An alanine sits on an exposed strand of our target, a CBS domain-containing protein from Rhodospirillales, with its backbone open to hydrogen bonding. Around it lie valines and isoleucines, bordered by acidic side chains. Our binder is a nanobody that meets this surface mainly through CDR2 and CDR3.

Target sequence: MLISGVLAYKGHKIYEISPGASLREAASLLLEKNIGAVICSDGSGGIVGILSERDIARAFARMGTDMIALSVADAMSRDVVACAADDHVEEILEIMTETRCRHIPVVKDGEVLGLVSIGDLVKASKRST

Starting nanobody: QVQLQESGGGLVQAGESLRLSCAASGGTSSINVMGWFRQAPGKEREFVASINRRGTTFYAMDFVKGRFTISRDNSKNTLYLQMNSLKPEDTAVYYCAATTRRYLAMKESYYDYWGQGTQVTVSS

Modelled complex:
Amino acid sequence: MLISGVLAYKGHKIYEISPGASLREAASLLLEKNIGAVICSDGSGGIVGILSERDIARAFARMGTDMIALSVADAMSRDVVACAADDHVEEILEIMTETRCRHIPVVKDGEVLGLVSIGDLVKASKRST
Amino acid sequence: QVQLQESGGGLVQAGESLRLSCAASGGTSSINVMGWFRQAPGKEREFVASINRRGTTFYAMDFVKGRFTISRDNSKNTLYLQMNSLKPEDTAVYYCAATTRRYLAMKESYYDYWGQGTQVTVSS
Repeated sequence: MLISGVLAYKGHKIYEISPGASLREAASLLLEKNIGAVICSDGSGGIVGILSERDIARAFARMGTDMIALSVADAMSRDVVACAADDHVEEILEIMTETRCRHIPVVKDGEVLGLVSIGDLVKASKRST
Repeated sequence: QVQLQESGGGLVQAGESLRLSCAASGGTSSINVMGWFRQAPGKEREFVASINRRGTTFYAMDFVKGRFTISRDNSKNTLYLQMNSLKPEDTAVYYCAATTRRYLAMKESYYDYWGQGTQVTVSS
């Protein structure tokens, strides 16, 4: 199964947040859109990081209420690995394990097509068997 | 064993263009992903863009479409960076990097091979 098939099931809506935004703004976006992670960028198609619910939870665990003063840039992961729409789901699952990345942007011709999670790919892997 | 050599840098005026090249030699059949990084004076080296053998490209935030275009010629084992509408803030040493790994990555530690760099200076 290809990554393009996963995007077809989950949809192509992409949510982004500025690295200068607050963690509260990020948490509100994740809640409102019912998603586990967002791409950190200025909307120009480039990526500076990925901010996940795990990142916000880690900020709270480390700093308690002082995390309110943090920006997205302070908490986001800068270890971004990307994939193509024509990559195979099982290959990307292996890469997620190797890199410990739980969310991978899908890119084509300098554009971000979407964001896939380890959960999305595990679900897709079960459907193709 | 893999060797990377950048060329095409120089001094240009703001608004002008440059095309950087990176020639790969020595055991290049194992190279999967190639990329460009840059280091401005007093700053850490930062990811610009990468490209795999199939031509899939991945750009950092400040280098998205319109000004910079990464490409490669697999038959010549050569990586390119076309830089248009150059600004003084693009002044940096530009480094070619390569890896045998099959995935597009921003982090320097994923890249096994590095060139010596080529200086790009953009004056206003």

All structures and binding effects here are computed predictions, and none is measured. Residues are numbered sequentially along each chain, without an antibody numbering scheme. Every mutation is made in the nanobody and judged against the best design so far.

What does K107N do in CDR3, beside the target's Asp79?

Result: Predicted binding is improved, and the mutation is carried forward. Lys107 rests against Asp79 without forming a salt bridge, while the shorter, neutral asparagine only grazes it. These contacts do not explain the gain.

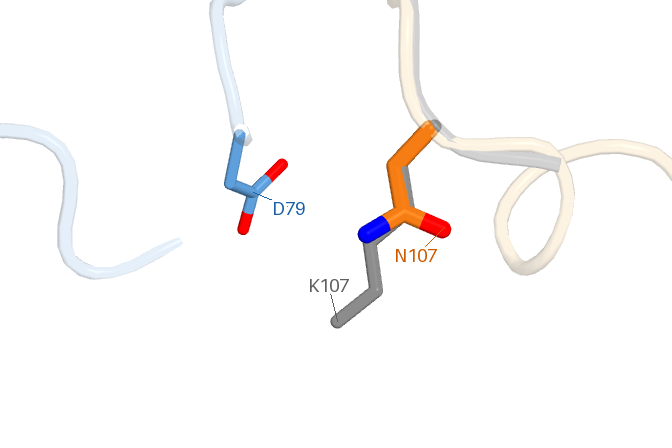
K107N beside the target's Asp79, with the old side chain gray, the new one orange and the target's residues blue. Only one of the repeated predictions is pictured each time, with dashes for its possible hydrogen bonds; the text goes by what most predictions agree on, which may be fewer bonds.

How does R102M fare where CDR3 faces an acidic helix?

Result: It is predicted to destabilize the complex greatly, so Arg102 stays. The arginine forms a salt bridge with the target's Glu94 and lies against Ile95. Methionine gives up both and merely brushes Glu91, losses that may account for the drop in this design.

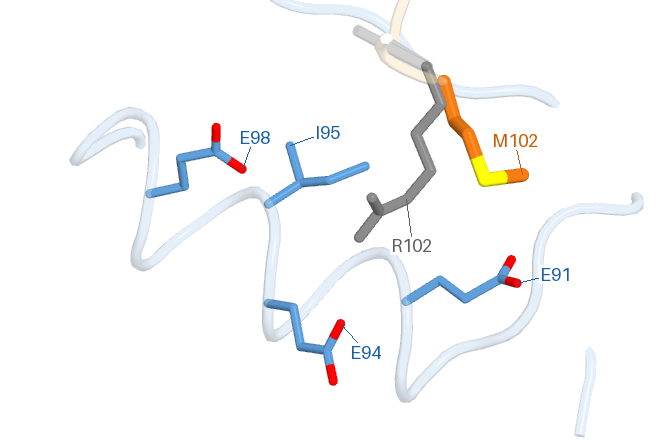
R102M with the target's Glu91, Glu94, Ile95 and Glu98.

What happens with L104I, an exchange of isomers in CDR3?

Result: The modelled interaction gets much weaker, and the mutation is dropped. The backbone hydrogen bond to the target's Ala82, our opening alanine, survives. Side-chain contact with Ala82 is lost, however, as is contact between the binder's Met106 and the target's Val48. Isoleucine branches closer to the backbone, which probably fits this spot poorly.

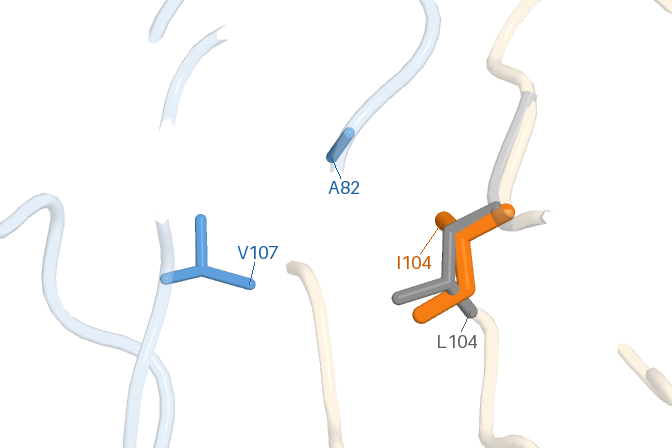
L104I with the target's Ala82 and Val107.

And if N107A trims that CDR3 side chain to a methyl group?

Result: This design is predicted to bind more weakly, so Asn107 remains. Alanine sits against the target's Asp79, but elsewhere the binder's Arg102 loses Glu94 and Ile95, and its Met106 loses Val48. The cost may come from a shift across the loop.

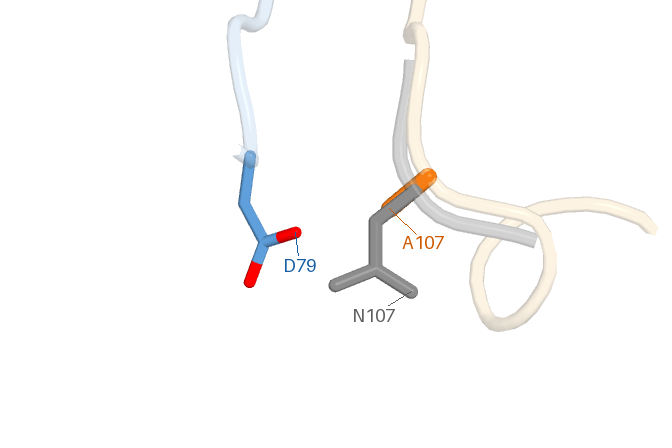
N107A beside the target's Asp79.

What does an aromatic ring do in CDR3, with L104F?

Result: It is predicted to stabilize the complex, and joins K107N in the best design so far. Phe104 keeps the backbone bond to the target's Ala82, and where leucine touches only that residue, the ring also covers Cys83, Ala84 and Val107. A few contacts elsewhere come and go, but the likely benefit is a broad face laid over small, nonpolar side chains.

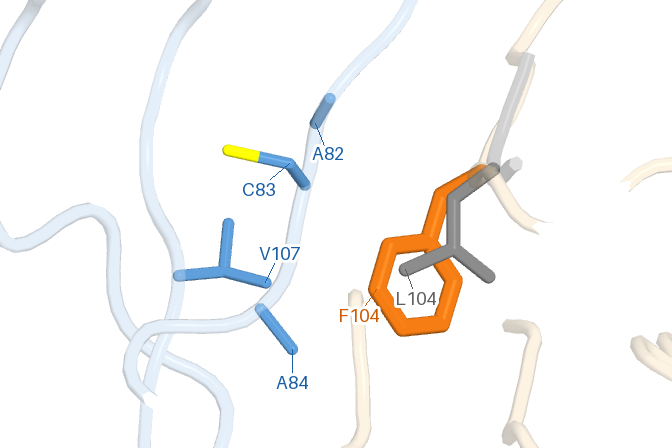
L104F with the target's Ala82, Cys83, Ala84 and Val107.

Turning to CDR2, what follows from Y59T?

Result: Predicted binding is essentially unchanged, and Tyr59 is retained. Tyrosine leans on the target's Gly110, whereas threonine just skims Ile47. The ring's contact seems to contribute little.

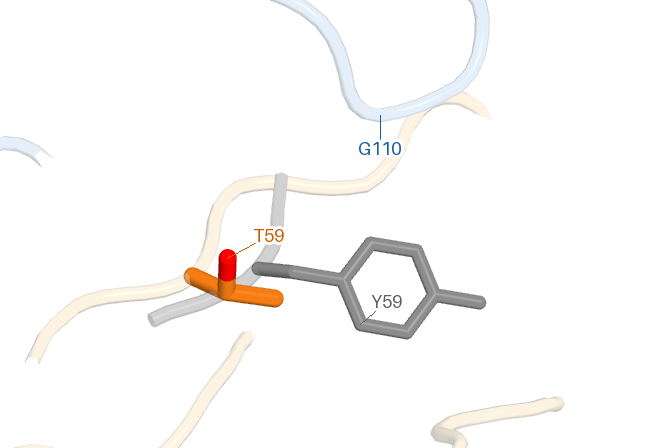
Y59T near the target's Gly110.

What about a purely nonpolar side chain there, with Y59I?

Result: The modelled interaction stays about the same, so tyrosine again remains. Isoleucine trades the contact with the target's Gly110 for a faint one with Gly46. Together, the two substitutions suggest a tolerant position.

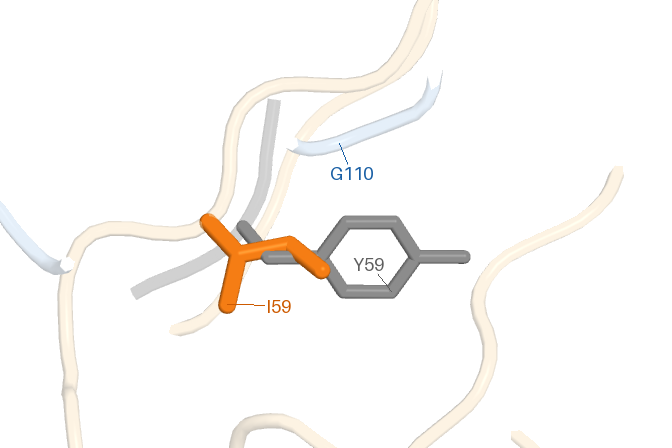
Y59I near the target's Gly110.

How does the complex respond to T56L in CDR2?

Result: Predicted binding is sharply reduced, and we keep Thr56. Threonine nestles against the target's Ala84 and Val107, while leucine makes only glancing contact with Ala84 and Asp86. The binder's Phe104 also loses Ala84, and its Arg54 no longer lies snugly against Asp86. The larger side chain may disturb a closely fitted cluster.

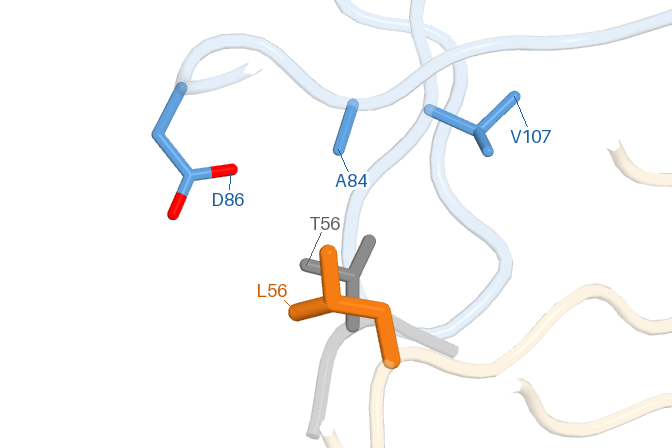
T56L with the target's Ala84, Asp86 and Val107.

Suppose T56R puts a positive charge there, near the target's Asp86?

Result: The design is predicted to bind far more weakly and is set aside. Arginine does form a salt bridge with Asp86 and still touches Ala84, but it loses Val107, as leucine does. A compact fit apparently matters more here than an added charge pair.

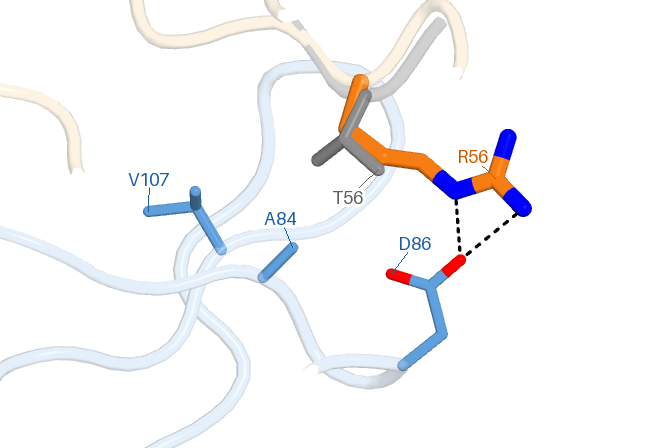
T56R with the target's Ala84, Asp86 and Val107.

What does arginine do late in CDR3, with Y110R?

Result: The modelled interaction gets stronger, and Y110R is carried forward with K107N/L104F. Before the mutation, the binder's Tyr110 hydrogen-bonds to the target's Asp79 and lies against it and Val81. Arginine makes a salt bridge with Asp79, keeps Val81 and reaches Thr99. Its charged tip and long stem plausibly suit an acid beside a nonpolar patch. New contacts elsewhere may help too, including a backbone hydrogen bond from the binder's Ala60 to the target's Ile47.

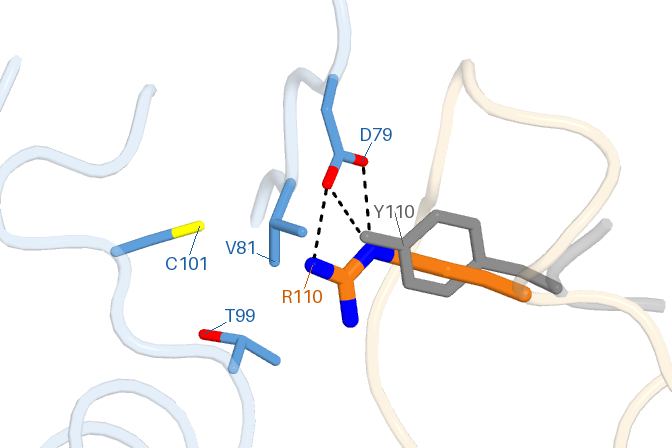
Y110R with the target's Asp79, Val81, Thr99 and Cys101.

What comes of Y103V, which swaps a CDR3 ring for a small branched group?

Result: Predicted binding is reduced, so Tyr103 stays. Tyrosine spans the target's Val81, Ile95 and Thr99, from strand to helix. Valine holds the first two but seems too short for Thr99. The salt bridge between the binder's Lys65 and the target's Glu111 also disappears.

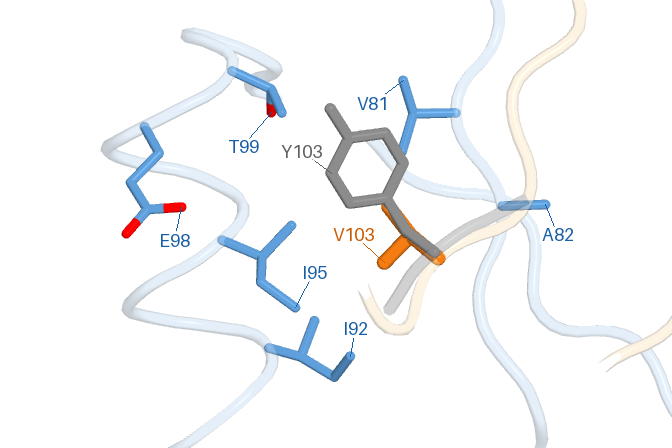
Y103V with target residues including Val81, Ile95 and Thr99.

Back at the acidic helix, how does R102T behave?

Result: Predicted binding is about unchanged, and Arg102 is kept. In the best design so far, this arginine pairs with the target's Glu91, while threonine only brushes Glu91 and Ile95. A positive charge is therefore not always needed here. The contrast with methionine could reflect side-chain shape or the mutations adopted since, and the contacts do not settle which.

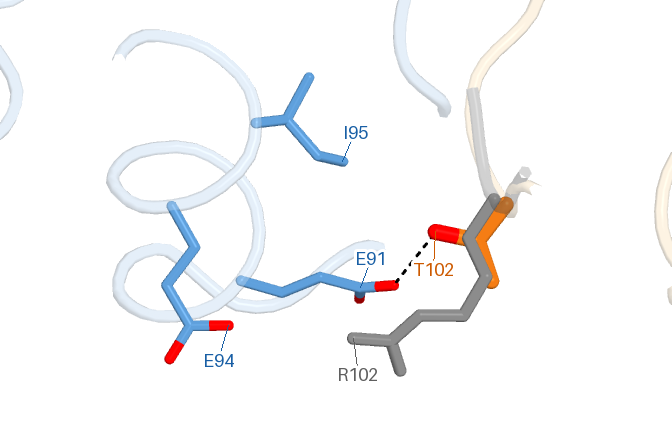
R102T with the target's Glu91, Glu94 and Ile95.

What if Y103D places an acid between the target's strand and helix?

Result: It is predicted to destabilize the complex severely and is not adopted. Like valine, aspartate keeps Val81 and Ile95 and misses Thr99. The binder's Met106 also loses the target's Ile47. With such similar local contacts, the heavier penalty probably comes from pressing a charge against nonpolar side chains on an already acidic surface.

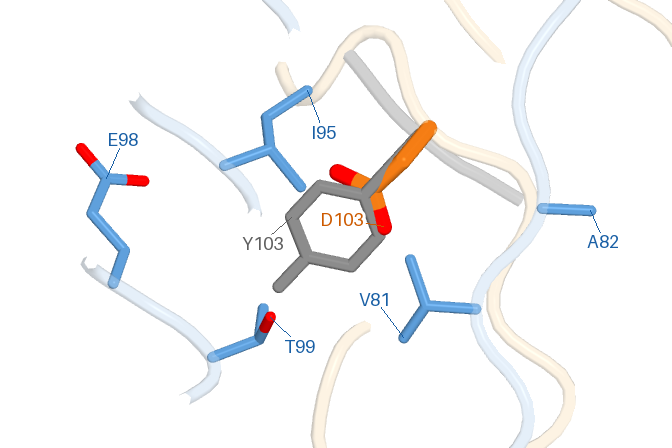
Y103D with target residues including Val81, Ile95, Glu98 and Thr99.

How does R110F, returning a ring to that CDR3 position, compare?

Result: This design is predicted to bind more weakly, so Arg110 remains. Phenylalanine finds no lasting partner, giving up the target's Asp79, Val81 and Thr99, and the binder's Ala60 loses its backbone bond to Ile47. Both tyrosine and arginine can donate a hydrogen bond to Asp79, which may be what holds them in place.

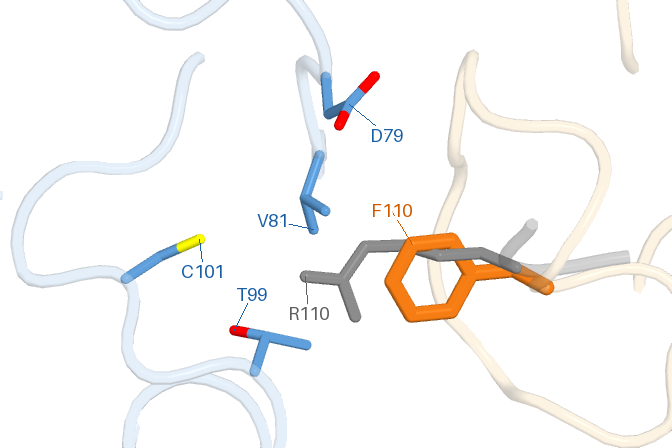
R110F with the target's Asp79, Val81, Thr99 and Cys101.

What is the effect of F58K in CDR2?

Result: The modelled interaction gets far weaker, and Phe58 stays. Its ring covers the target's Ile47, Ala82 and Val107, whereas lysine retains only Val107. The backbone bond from the binder's Ala60 to Ile47 is lost as well. A flexible, charged chain is probably a poor cover for this hydrophobic patch.

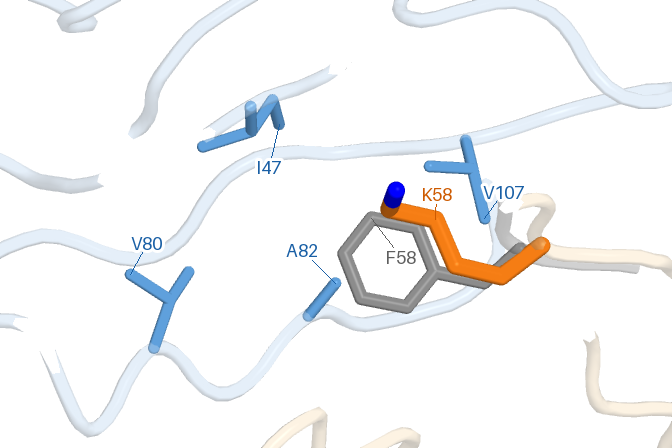
F58K with the target's Ile47, Val80, Ala82 and Val107.

Where does M106I, in CDR3, leave us?

Result: The design is predicted to bind about as tightly, and Met106 is retained. Isoleucine preserves both the backbone hydrogen bond and the side-chain contact with the target's Val80. It lacks methionine's reach to Ile47, which appears dispensable.

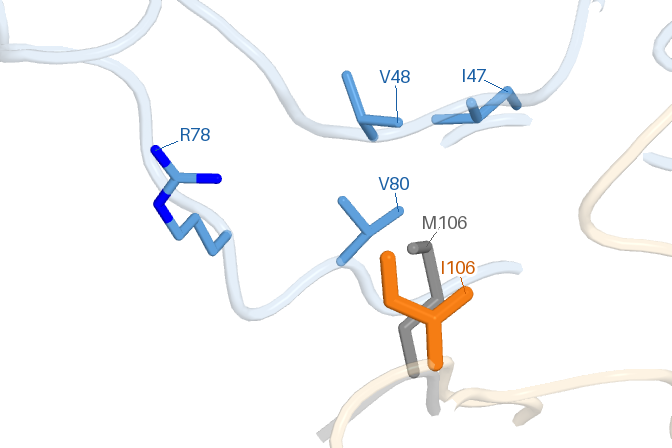
M106I with the target's Ile47, Val48, Arg78 and Val80.

What happens when F104D sets a carboxylate beside the target's Ala82?

Result: Predicted binding is reduced, so Phe104 stays. The backbone bond persists, but the ring's contacts with Ala82, Cys83, Ala84 and Val107 vanish, and the binder's Thr56 loses Val107. Every residue tried at position 104 makes that backbone bond, so side-chain fit is the likelier source of their differences. The contacts do not explain why isoleucine's drop is so steep.

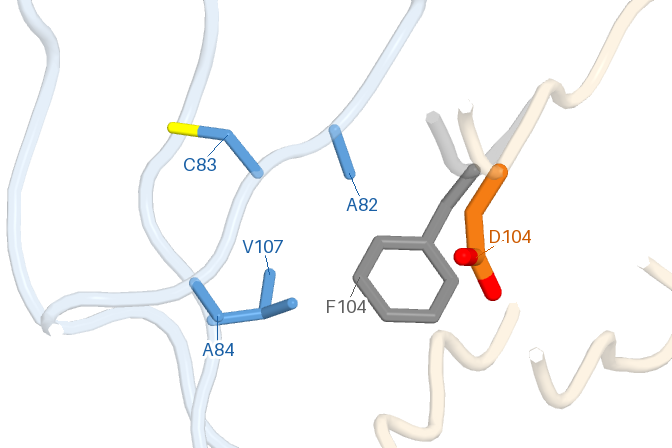
F104D with the target's Ala82, Cys83, Ala84 and Val107.

The best design overall is K107N/L104F/Y110R. It is predicted to bind far more tightly than the starting nanobody, and its interface is modelled with confidence.

Final nanobody: QVQLQESGGGLVQAGESLRLSCAASGGTSSINVMGWFRQAPGKEREFVASINRRGTTFYAMDFVKGRFTISRDNSKNTLYLQMNSLKPEDTAVYYCAATTRRYFAMNESRYDYWGQGTQVTVSS

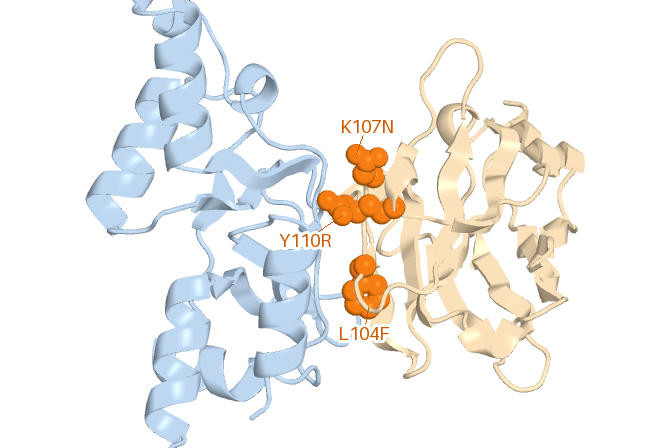
The whole final complex, with the target pale blue, the binder pale orange and the side chains of K107N/L104F/Y110R as orange spheres.

So what does this target want from a binder? The predictions favor aromatic rings over its nonpolar center: the binder's Phe58 on Ile47, Ala82 and Val107, its Phe104 along Ala82 to Ala84, and its Tyr103 across Val81, Ile95 and Thr99. Backbone hydrogen bonds from binder positions 104 and 106 fasten CDR3 to the target's strand. The predictions also favor a compact threonine at binder position 56, an arginine at 110 to pair with the target's Asp79 and, for less evident reasons, an asparagine at 107.

Binder positions 59 and 106 tolerate the substitutions tried, while 102 gives mixed answers, leaving arginine the cautious choice. The predictions argue against bulk at 56, lysine at 58, methionine at 102, aspartate or a beta-branched side chain at 103 or 104, and a ring without a polar tip at 110.